# Substitutions in a minibinder against ribonuclease P protein

The target was the ribonuclease P protein component from Saprospiraceae.

Target sequence: MKRPFSFPKSQRLKNPLSISILFQSGDNVFSYPVKMVFSFEADPVCHPSFKAAVSVPKKSFKKAVDRNRLKRHMREAIRLNQSLIPVREGHTLRFIIIYAAREVLPAQQIHKAVRYLFEKLNKDEN

Starting binder sequence: HRDRDEFREELEDVFEDLFEDFLEDFRKEIKERGTSAEINRILEKAYMEYLREMFREFIKSFQ

This is the structural model for those sequences.
Amino acid sequence: MKRPFSFPKSQRLKNPLSISILFQSGDNVFSYPVKMVFSFEADPVCHPSFKAAVSVPKKSFKKAVDRNRLKRHMREAIRLNQSLIPVREGHTLRFIIIYAAREVLPAQQIHKAVRYLFEKLNKDEN
Amino acid sequence: HRDRDEFREELEDVFEDLFEDFLEDFRKEIKERGTSAEINRILEKAYMEYLREMFREFIKSFQ
């Protein structure tokens, strides 16, 4: 049986220009061991409500096995907590979650941090 | 407050990591299309050069 460790293709942020604009003008929220760069972008179709990417710095983790494990945990955290992602009519939320610690931390801690990041988005909207 | 060199290093690291993911997704897409291994290698090289050029242009815009 195939385990679902990634989110649907339509929800993947993979356009290099969109990612560049996000780093240039996006907002930041931090929750150890991760941080999030994000922006709400106008989208009349409003579908999907978000597009996401995850990144683990190669400077901090030389072994691909460790980077892939952390990315898998970060993607799962997004997938399991996506109900917390605010939906804004006429917009798509674009974000990147970046691993910011220098050691491999437990998946449970990554999940808690991602929940905090999404909860911060809701508080800032209100 | 981070200086320009620290910001540039962070951007380079993030993009290098994301380019690995983009290339892997690209490989899967062209493999699903059934193109030959030779053509796939050519397309992957072209895509990687495109990603590097996009990044180079982006970094120049931060100056």
């Amino acid at each position: 049986m195939k385990r679902p460790f990634s989110f649907p293709k339509s929800q993947r942020l993979k356009n290099p220009l969109s990612i560049s604009i996000l780093f240039q003008s996006g907002d930041n929220v931090f929750s150890y061991p991760v941080k999030m760069v994000f922006s709400f972008e106008a989208d009349p179709v409003c579908h999907p409500s978000f597009k996401a990417a995850v990144s683990v710095p190669k400077k901090s983790f030389k072994k691909a096995v460790d980077r892939n494990r952390l990315k898998r945990h970060m993607r799962e955290a997004i997938r399991l907590n996506q109900s917390l992602i605010p939906v804004r009519e006429g917009h798509t939320l674009r974000f990147i979650i970046i691993y910011a610690a220098r050691e491999v931390l437990p998946a449970q801690q990554i999940h808690k941090a991602v929940r905090y990041l999404f909860e911060k988005l809701n508080k800032d909207e209100n | 407050h981070r200086d320009r060199d620290e910001f540039r290093e962070e951007l380079e690291d993030v993009f290098e990591d994301l380019f690995e993911d983009f290339l892997e997704d690209f490989r899967k897409e062209i493999k699903e299309r059934g193109t030959s291994a030779e053509i796939n290698r050519i397309l992957e090289k072209a895509y990687m050069e495109y990603l590097r050029e996009m990044f180079r242009e982006f970094i120049k815009s931060f100056q």

All structures and binding effects described here came from computational prediction, not from laboratory measurement.

## D17K

The first mutant put lysine in place of D17, in the binder's first helix. The aspartate had hydrogen-bonded to target S55 and the backbone of V56, and formed a salt bridge with K71. With D17K in place, predicted binding was weaker than for the starting design, which remained the incumbent.

The mutant had no reliable pose. Lysine cannot accept hydrogen bonds as a carboxylate does, and its positive charge was probably unwelcome beside target K71.

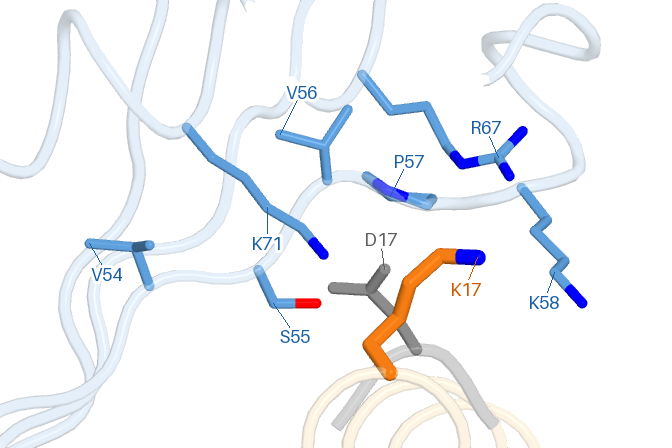
D17K near target S55, V56 and K71, with the old side chain in gray, the new one in orange and target residues in blue. In every panel, a dashed line is a polar contact in that particular model; only those that persist from model to model count as bonds in the text.

## F7R

Binder F7, near the start of the first helix, only grazed target F23. Taken alone, the F7R variant looked likely to bind more tightly than the incumbent in the prediction, and it became the new incumbent.

Arginine hydrogen-bonded to the backbone of target Q24, so a long donor side chain probably suited this spot better than an underused ring. Nearby contacts shifted too: binder E10 settled against target F23, and binder R2 no longer sat near the like charge of target K35.

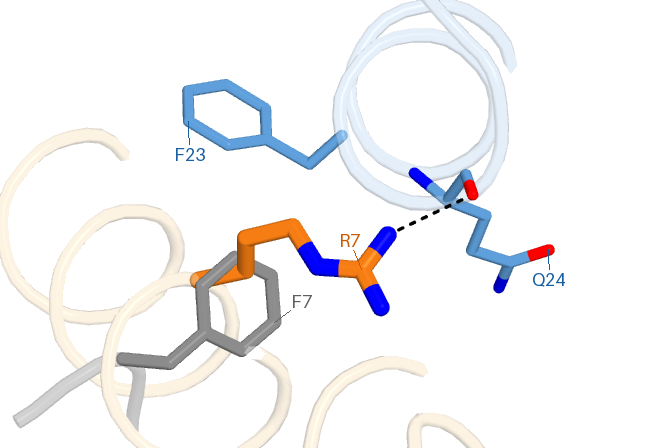
F7R beside target F23 and Q24.

## V14M

Binder V14, in the first helix, nestled against target F23, S55, I96 and I98. Owing to V14M, the predicted complex weakened sharply, and valine was kept.

No dependable pose emerged. Methionine is also hydrophobic, so the likely problem was shape: its longer chain may not have fitted a space that compact valine already filled.

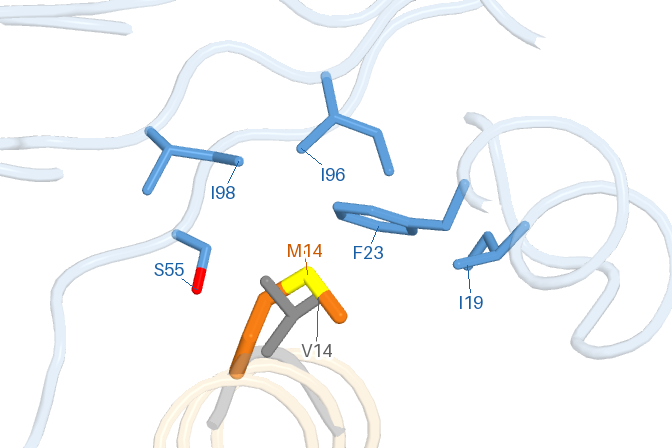
V14M among target I19, F23, S55, I96 and I98.

## L18N

One helical turn further on, binder L18 made only light contact with target I19, V54 and I96. Its replacement by asparagine tended to worsen predicted binding severely, and the incumbent stood.

This mutant could not be placed with confidence either. Such light contacts hardly explained so large a loss. A polar amide may have been costly to bury there, or asparagine, a poor helix former, may have unsettled the binder itself.

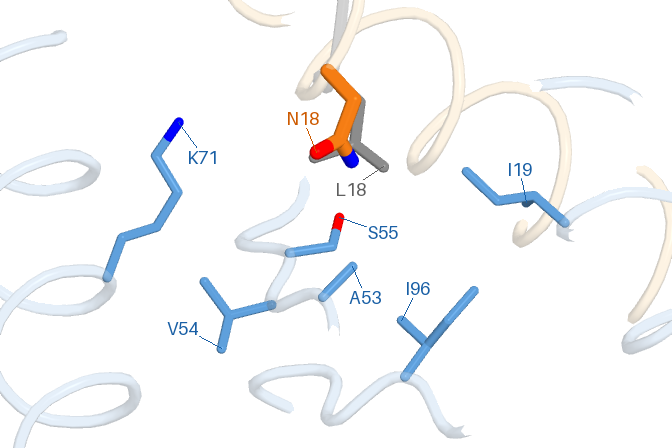
L18N near target I19, V54 and I96.

## K28W

Binder K28, late in the first helix, had no persistent contact with the target. Following K28W, the complex showed improved binding in the prediction, and this mutant became the incumbent, carrying F7R with it.

The tryptophan lay against target R3, near the N-terminus. An indole ring offers a broad face to an arginine side chain, and removing a positive charge near this basic segment may also have helped.

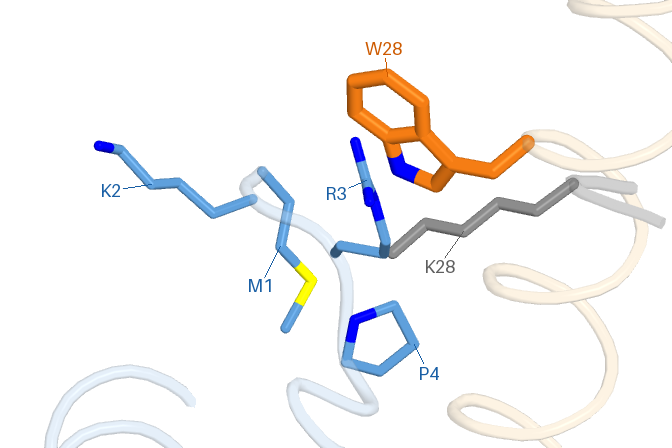
K28W beside target M1, K2, R3 and P4.

## S61A

Binder S61, at the end of the second helix, made no lasting target contact. The S61A change seemed to do nothing to predicted binding and was not carried forward.

Alanine did not engage the target either, which fitted a position outside the interface.

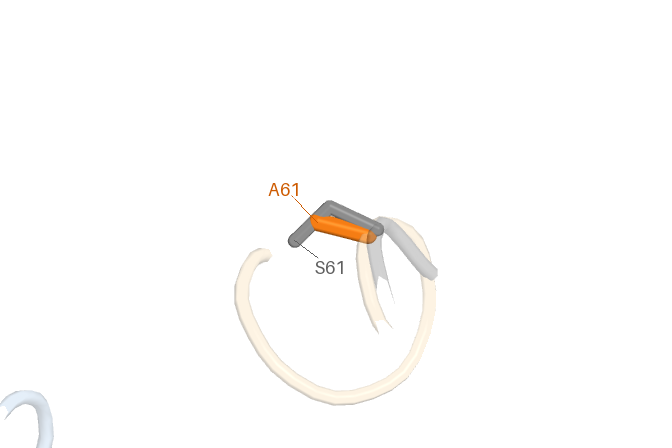
S61A, with no target residue close enough to be drawn.

## E10M

Binder E10, in the first helix, rested against target F23 and I98 and formed a salt bridge with K35. With E10M in place, binding was predicted to be far weaker than for the incumbent, so glutamate stayed.

The prediction gave no trustworthy pose. Methionine could in principle supply the nonpolar contact, but it cannot pair with lysine, which suggested that the charge mattered.

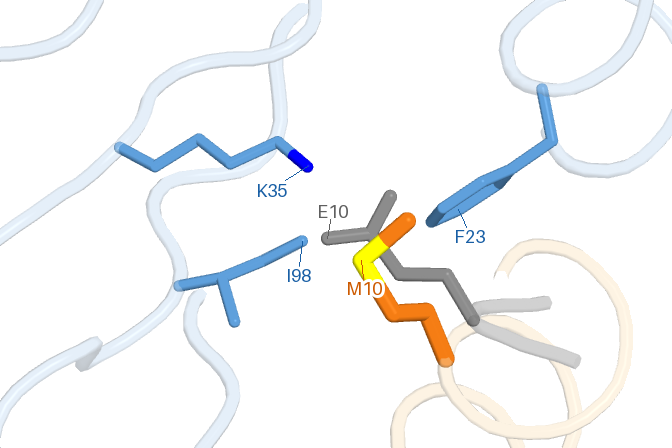
E10M near target F23, K35 and I98.

## D21Q

Binder D21, midway along the first helix, touched target P4 and F5 and formed salt bridges with K71 and R75. On its own, the D21Q variant was predicted to bind about as tightly as the incumbent, and it was not adopted.

Glutamine lost those salt bridges and merely brushed target K14. Elsewhere, binder E6 and E9 paired with target K35 and K59, while binder D13 lost its hold on K59. The new pairs may have offset the losses.

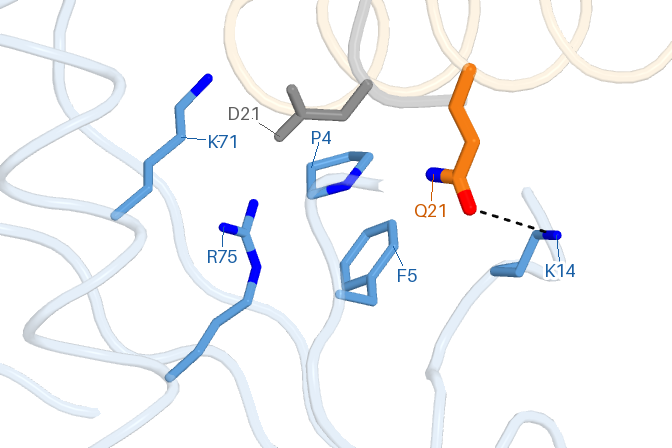
D21Q near target P4, F5, K14, K71 and R75.

## D21E

The next mutant lengthened the same aspartate to glutamate, keeping the charge that had paired with target K71 and R75. As a result of D21E, the modelled complex weakened, and D21 was retained.

Both salt bridges survived, but the contacts with target P4 and F5 disappeared, as did those of binder W28 with target R3 and binder M54 with target P16. Length alone was no explanation, since the similarly sized glutamine was tolerated. Holding the salt bridges with a longer arm may have nudged the binder out of position.

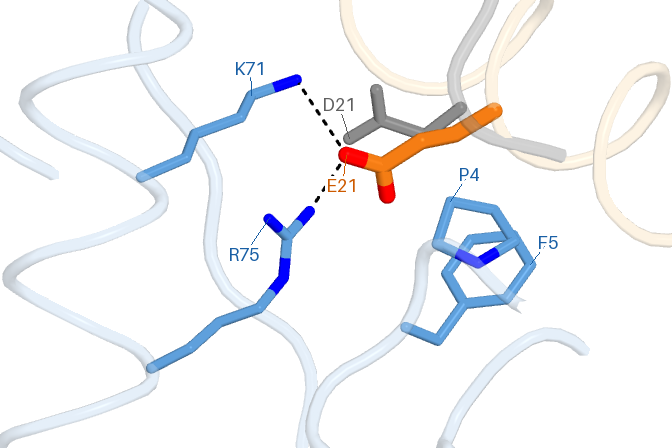
D21E near target P4, F5, K71 and R75.

## F58V

Binder F58, in the second helix, lay across target P16, L17 and S20. Swapping it for valine tended to improve predicted binding, and F58V joined F7R and K28W in the incumbent.

Valine kept the contacts with target P16 and S20 but not L17, and binder F15 gained contact with P16. The smaller side chain may have let the binder's helices sit more snugly around that proline.

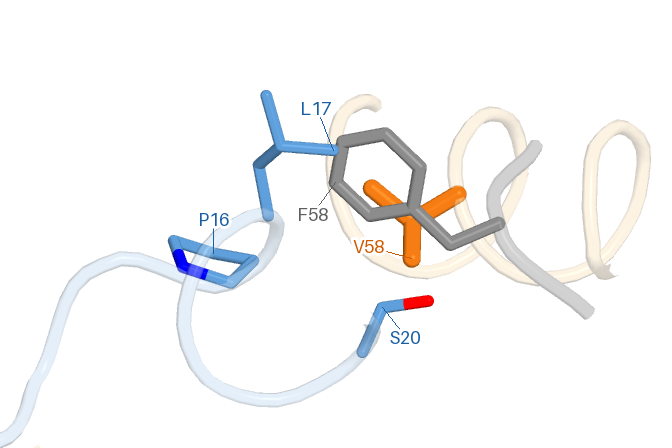
F58V beside target P16, L17 and S20.

## R7Y

In the incumbent, binder R7 now leaned on target F23 and hydrogen-bonded to its backbone. Following R7Y, the complex showed greatly impaired binding in the prediction, and arginine was kept.

Tyrosine only skimmed target F23 and N28, with no backbone hydrogen bond. Like the original phenylalanine, it seemed a poor match for a site that rewarded a flexible, positively charged donor.

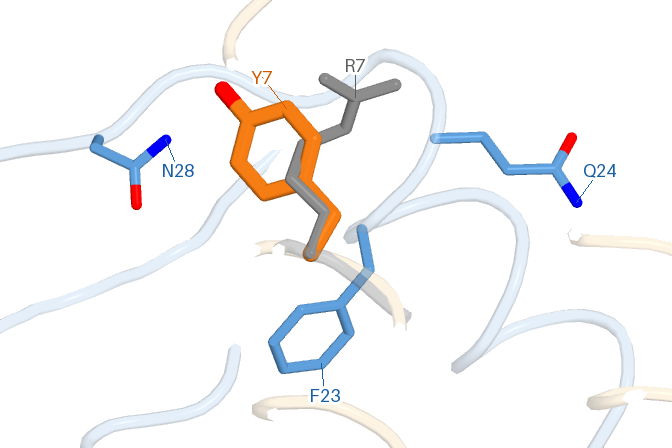
R7Y near target F23, Q24 and N28.

## R33K

Binder R33, at the end of the first helix, sat close to the like charge of target K9. The R33K change seemed to make no difference to predicted binding, so the incumbent stood.

Lysine had no regular target contact. Relieving that repulsion apparently counted for little at the rim of the interface.

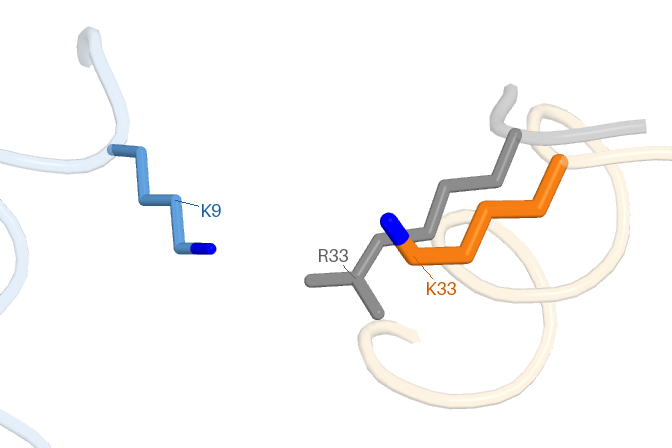
R33K near target K9.

## R7K

This mutant replaced binder R7, with its packing and backbone hydrogen bond at target F23, by lysine. With R7K in place, predicted binding was about the same as for the incumbent, and arginine stayed.

Lysine hydrogen-bonded to the backbone of target Q24, as arginine had when first introduced. Both basic residues could reach this stretch of backbone, which plausibly explained their advantage over the aromatics.

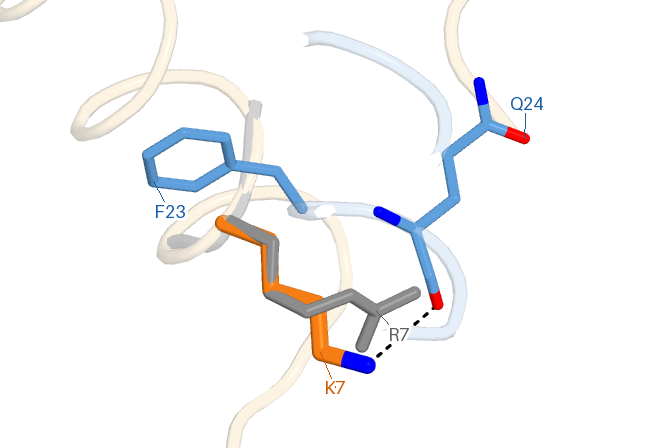
R7K beside target F23 and Q24.

## D25E

Binder D25, in the first helix, touched target F5 and R12 and formed salt bridges with R12 and K14. By itself, the D25E variant was expected to bind roughly as well as the incumbent, and it was not kept.

Glutamate preserved both salt bridges and packed against target K14 instead of F5. These flexible loop side chains could presumably accommodate either acid.

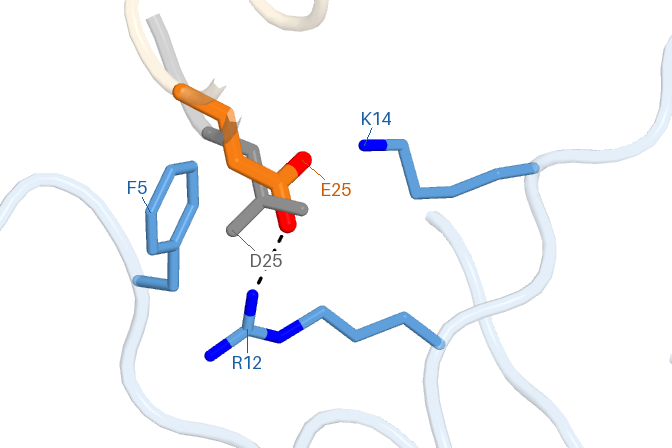
D25E near target F5, R12 and K14.

## E16D

Binder E16, in the first helix, rested against target K58 without a salt bridge. After E16D, the predicted complex held together much as before, and the incumbent was unchanged.

Aspartate still touched target K58, and a hydrogen bond involving the binder's backbone appeared. The extra reach of glutamate seemed unnecessary.

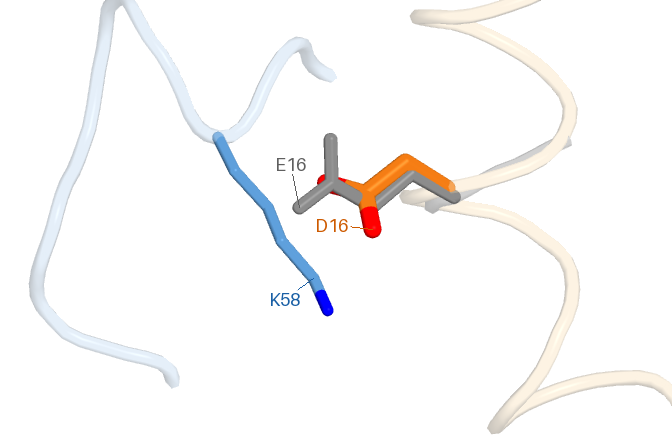
E16D beside target K58.

## E16A

Alanine at the same position removed both the charge and most of the side chain that had touched target K58. This substitution tended to leave predicted binding alone, and E16 remained.

The packing was lost, but the backbone hydrogen bond to target K58 appeared again. With glutamate, aspartate and alanine faring alike, this side chain probably contributed little.

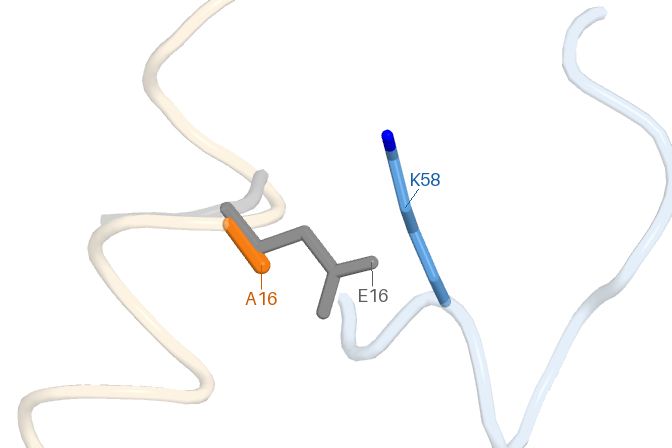
E16A beside target K58.

## D13E

Binder D13, in the first helix, lay against target K59 and formed a salt bridge with it. Following D13E, the complex showed essentially unchanged binding in the prediction, and the substitution was not adopted.

Glutamate made the same contacts, probably because lysine could adjust to either length. A distant salt bridge between binder E29 and target K9 dropped out at no evident cost.

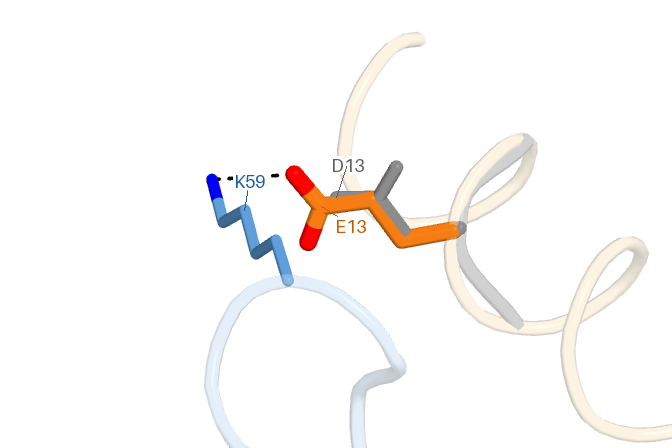
D13E beside target K59.

## What this target wanted from a binder

The best design overall carried F7R, K28W and F58V. It had a confidently modelled interface and was predicted to bind far better than the starting design.

Final binder sequence: HRDRDERREELEDVFEDLFEDFLEDFRWEIKERGTSAEINRILEKAYMEYLREMFREVIKSFQ

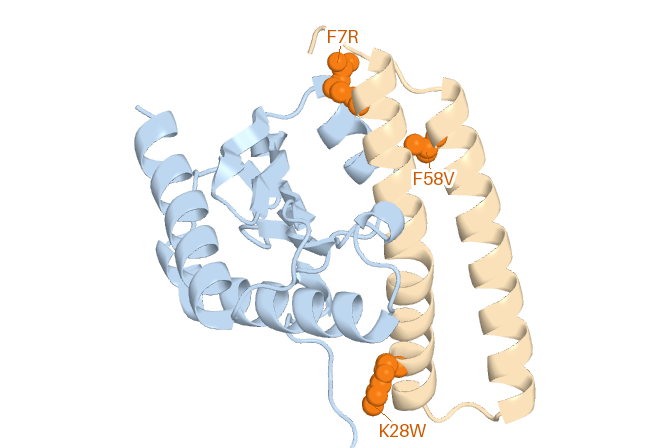
The whole final complex, with the target in pale blue, the binder in pale orange and the side chains that differ from the start as orange spheres.

The predictions favored a helix that presented acids to the target's basic residues. Binder E10, facing target K35, and D17, facing target S55, V56 and K71, appeared especially important. Either acid served at binder positions 13 and 25. Position 21 was less simple: aspartate and neutral glutamine fared alike, while glutamate did worse.

Between those charges, the predictions favored well-fitted hydrophobic residues: compact valine at binder position 14, against target F23 and I98, and leucine at 18. On the second helix, valine at 58 did better than phenylalanine against target P16 and S20. Binder L11, F15, F22, M54, F55 and F62 also packed against the target, though none was varied.

At the edges, the predictions favored arginine or lysine at binder position 7, reaching the target backbone at F23 or Q24, and tryptophan at 28, against target R3. Binder positions 16, 33 and 61 were indifferent to the substitutions tried. The choices to avoid, by these predictions, were an aromatic ring at 7, methionine at 10 or 14, a positive charge at 17, asparagine at 18 and the longer acid at 21.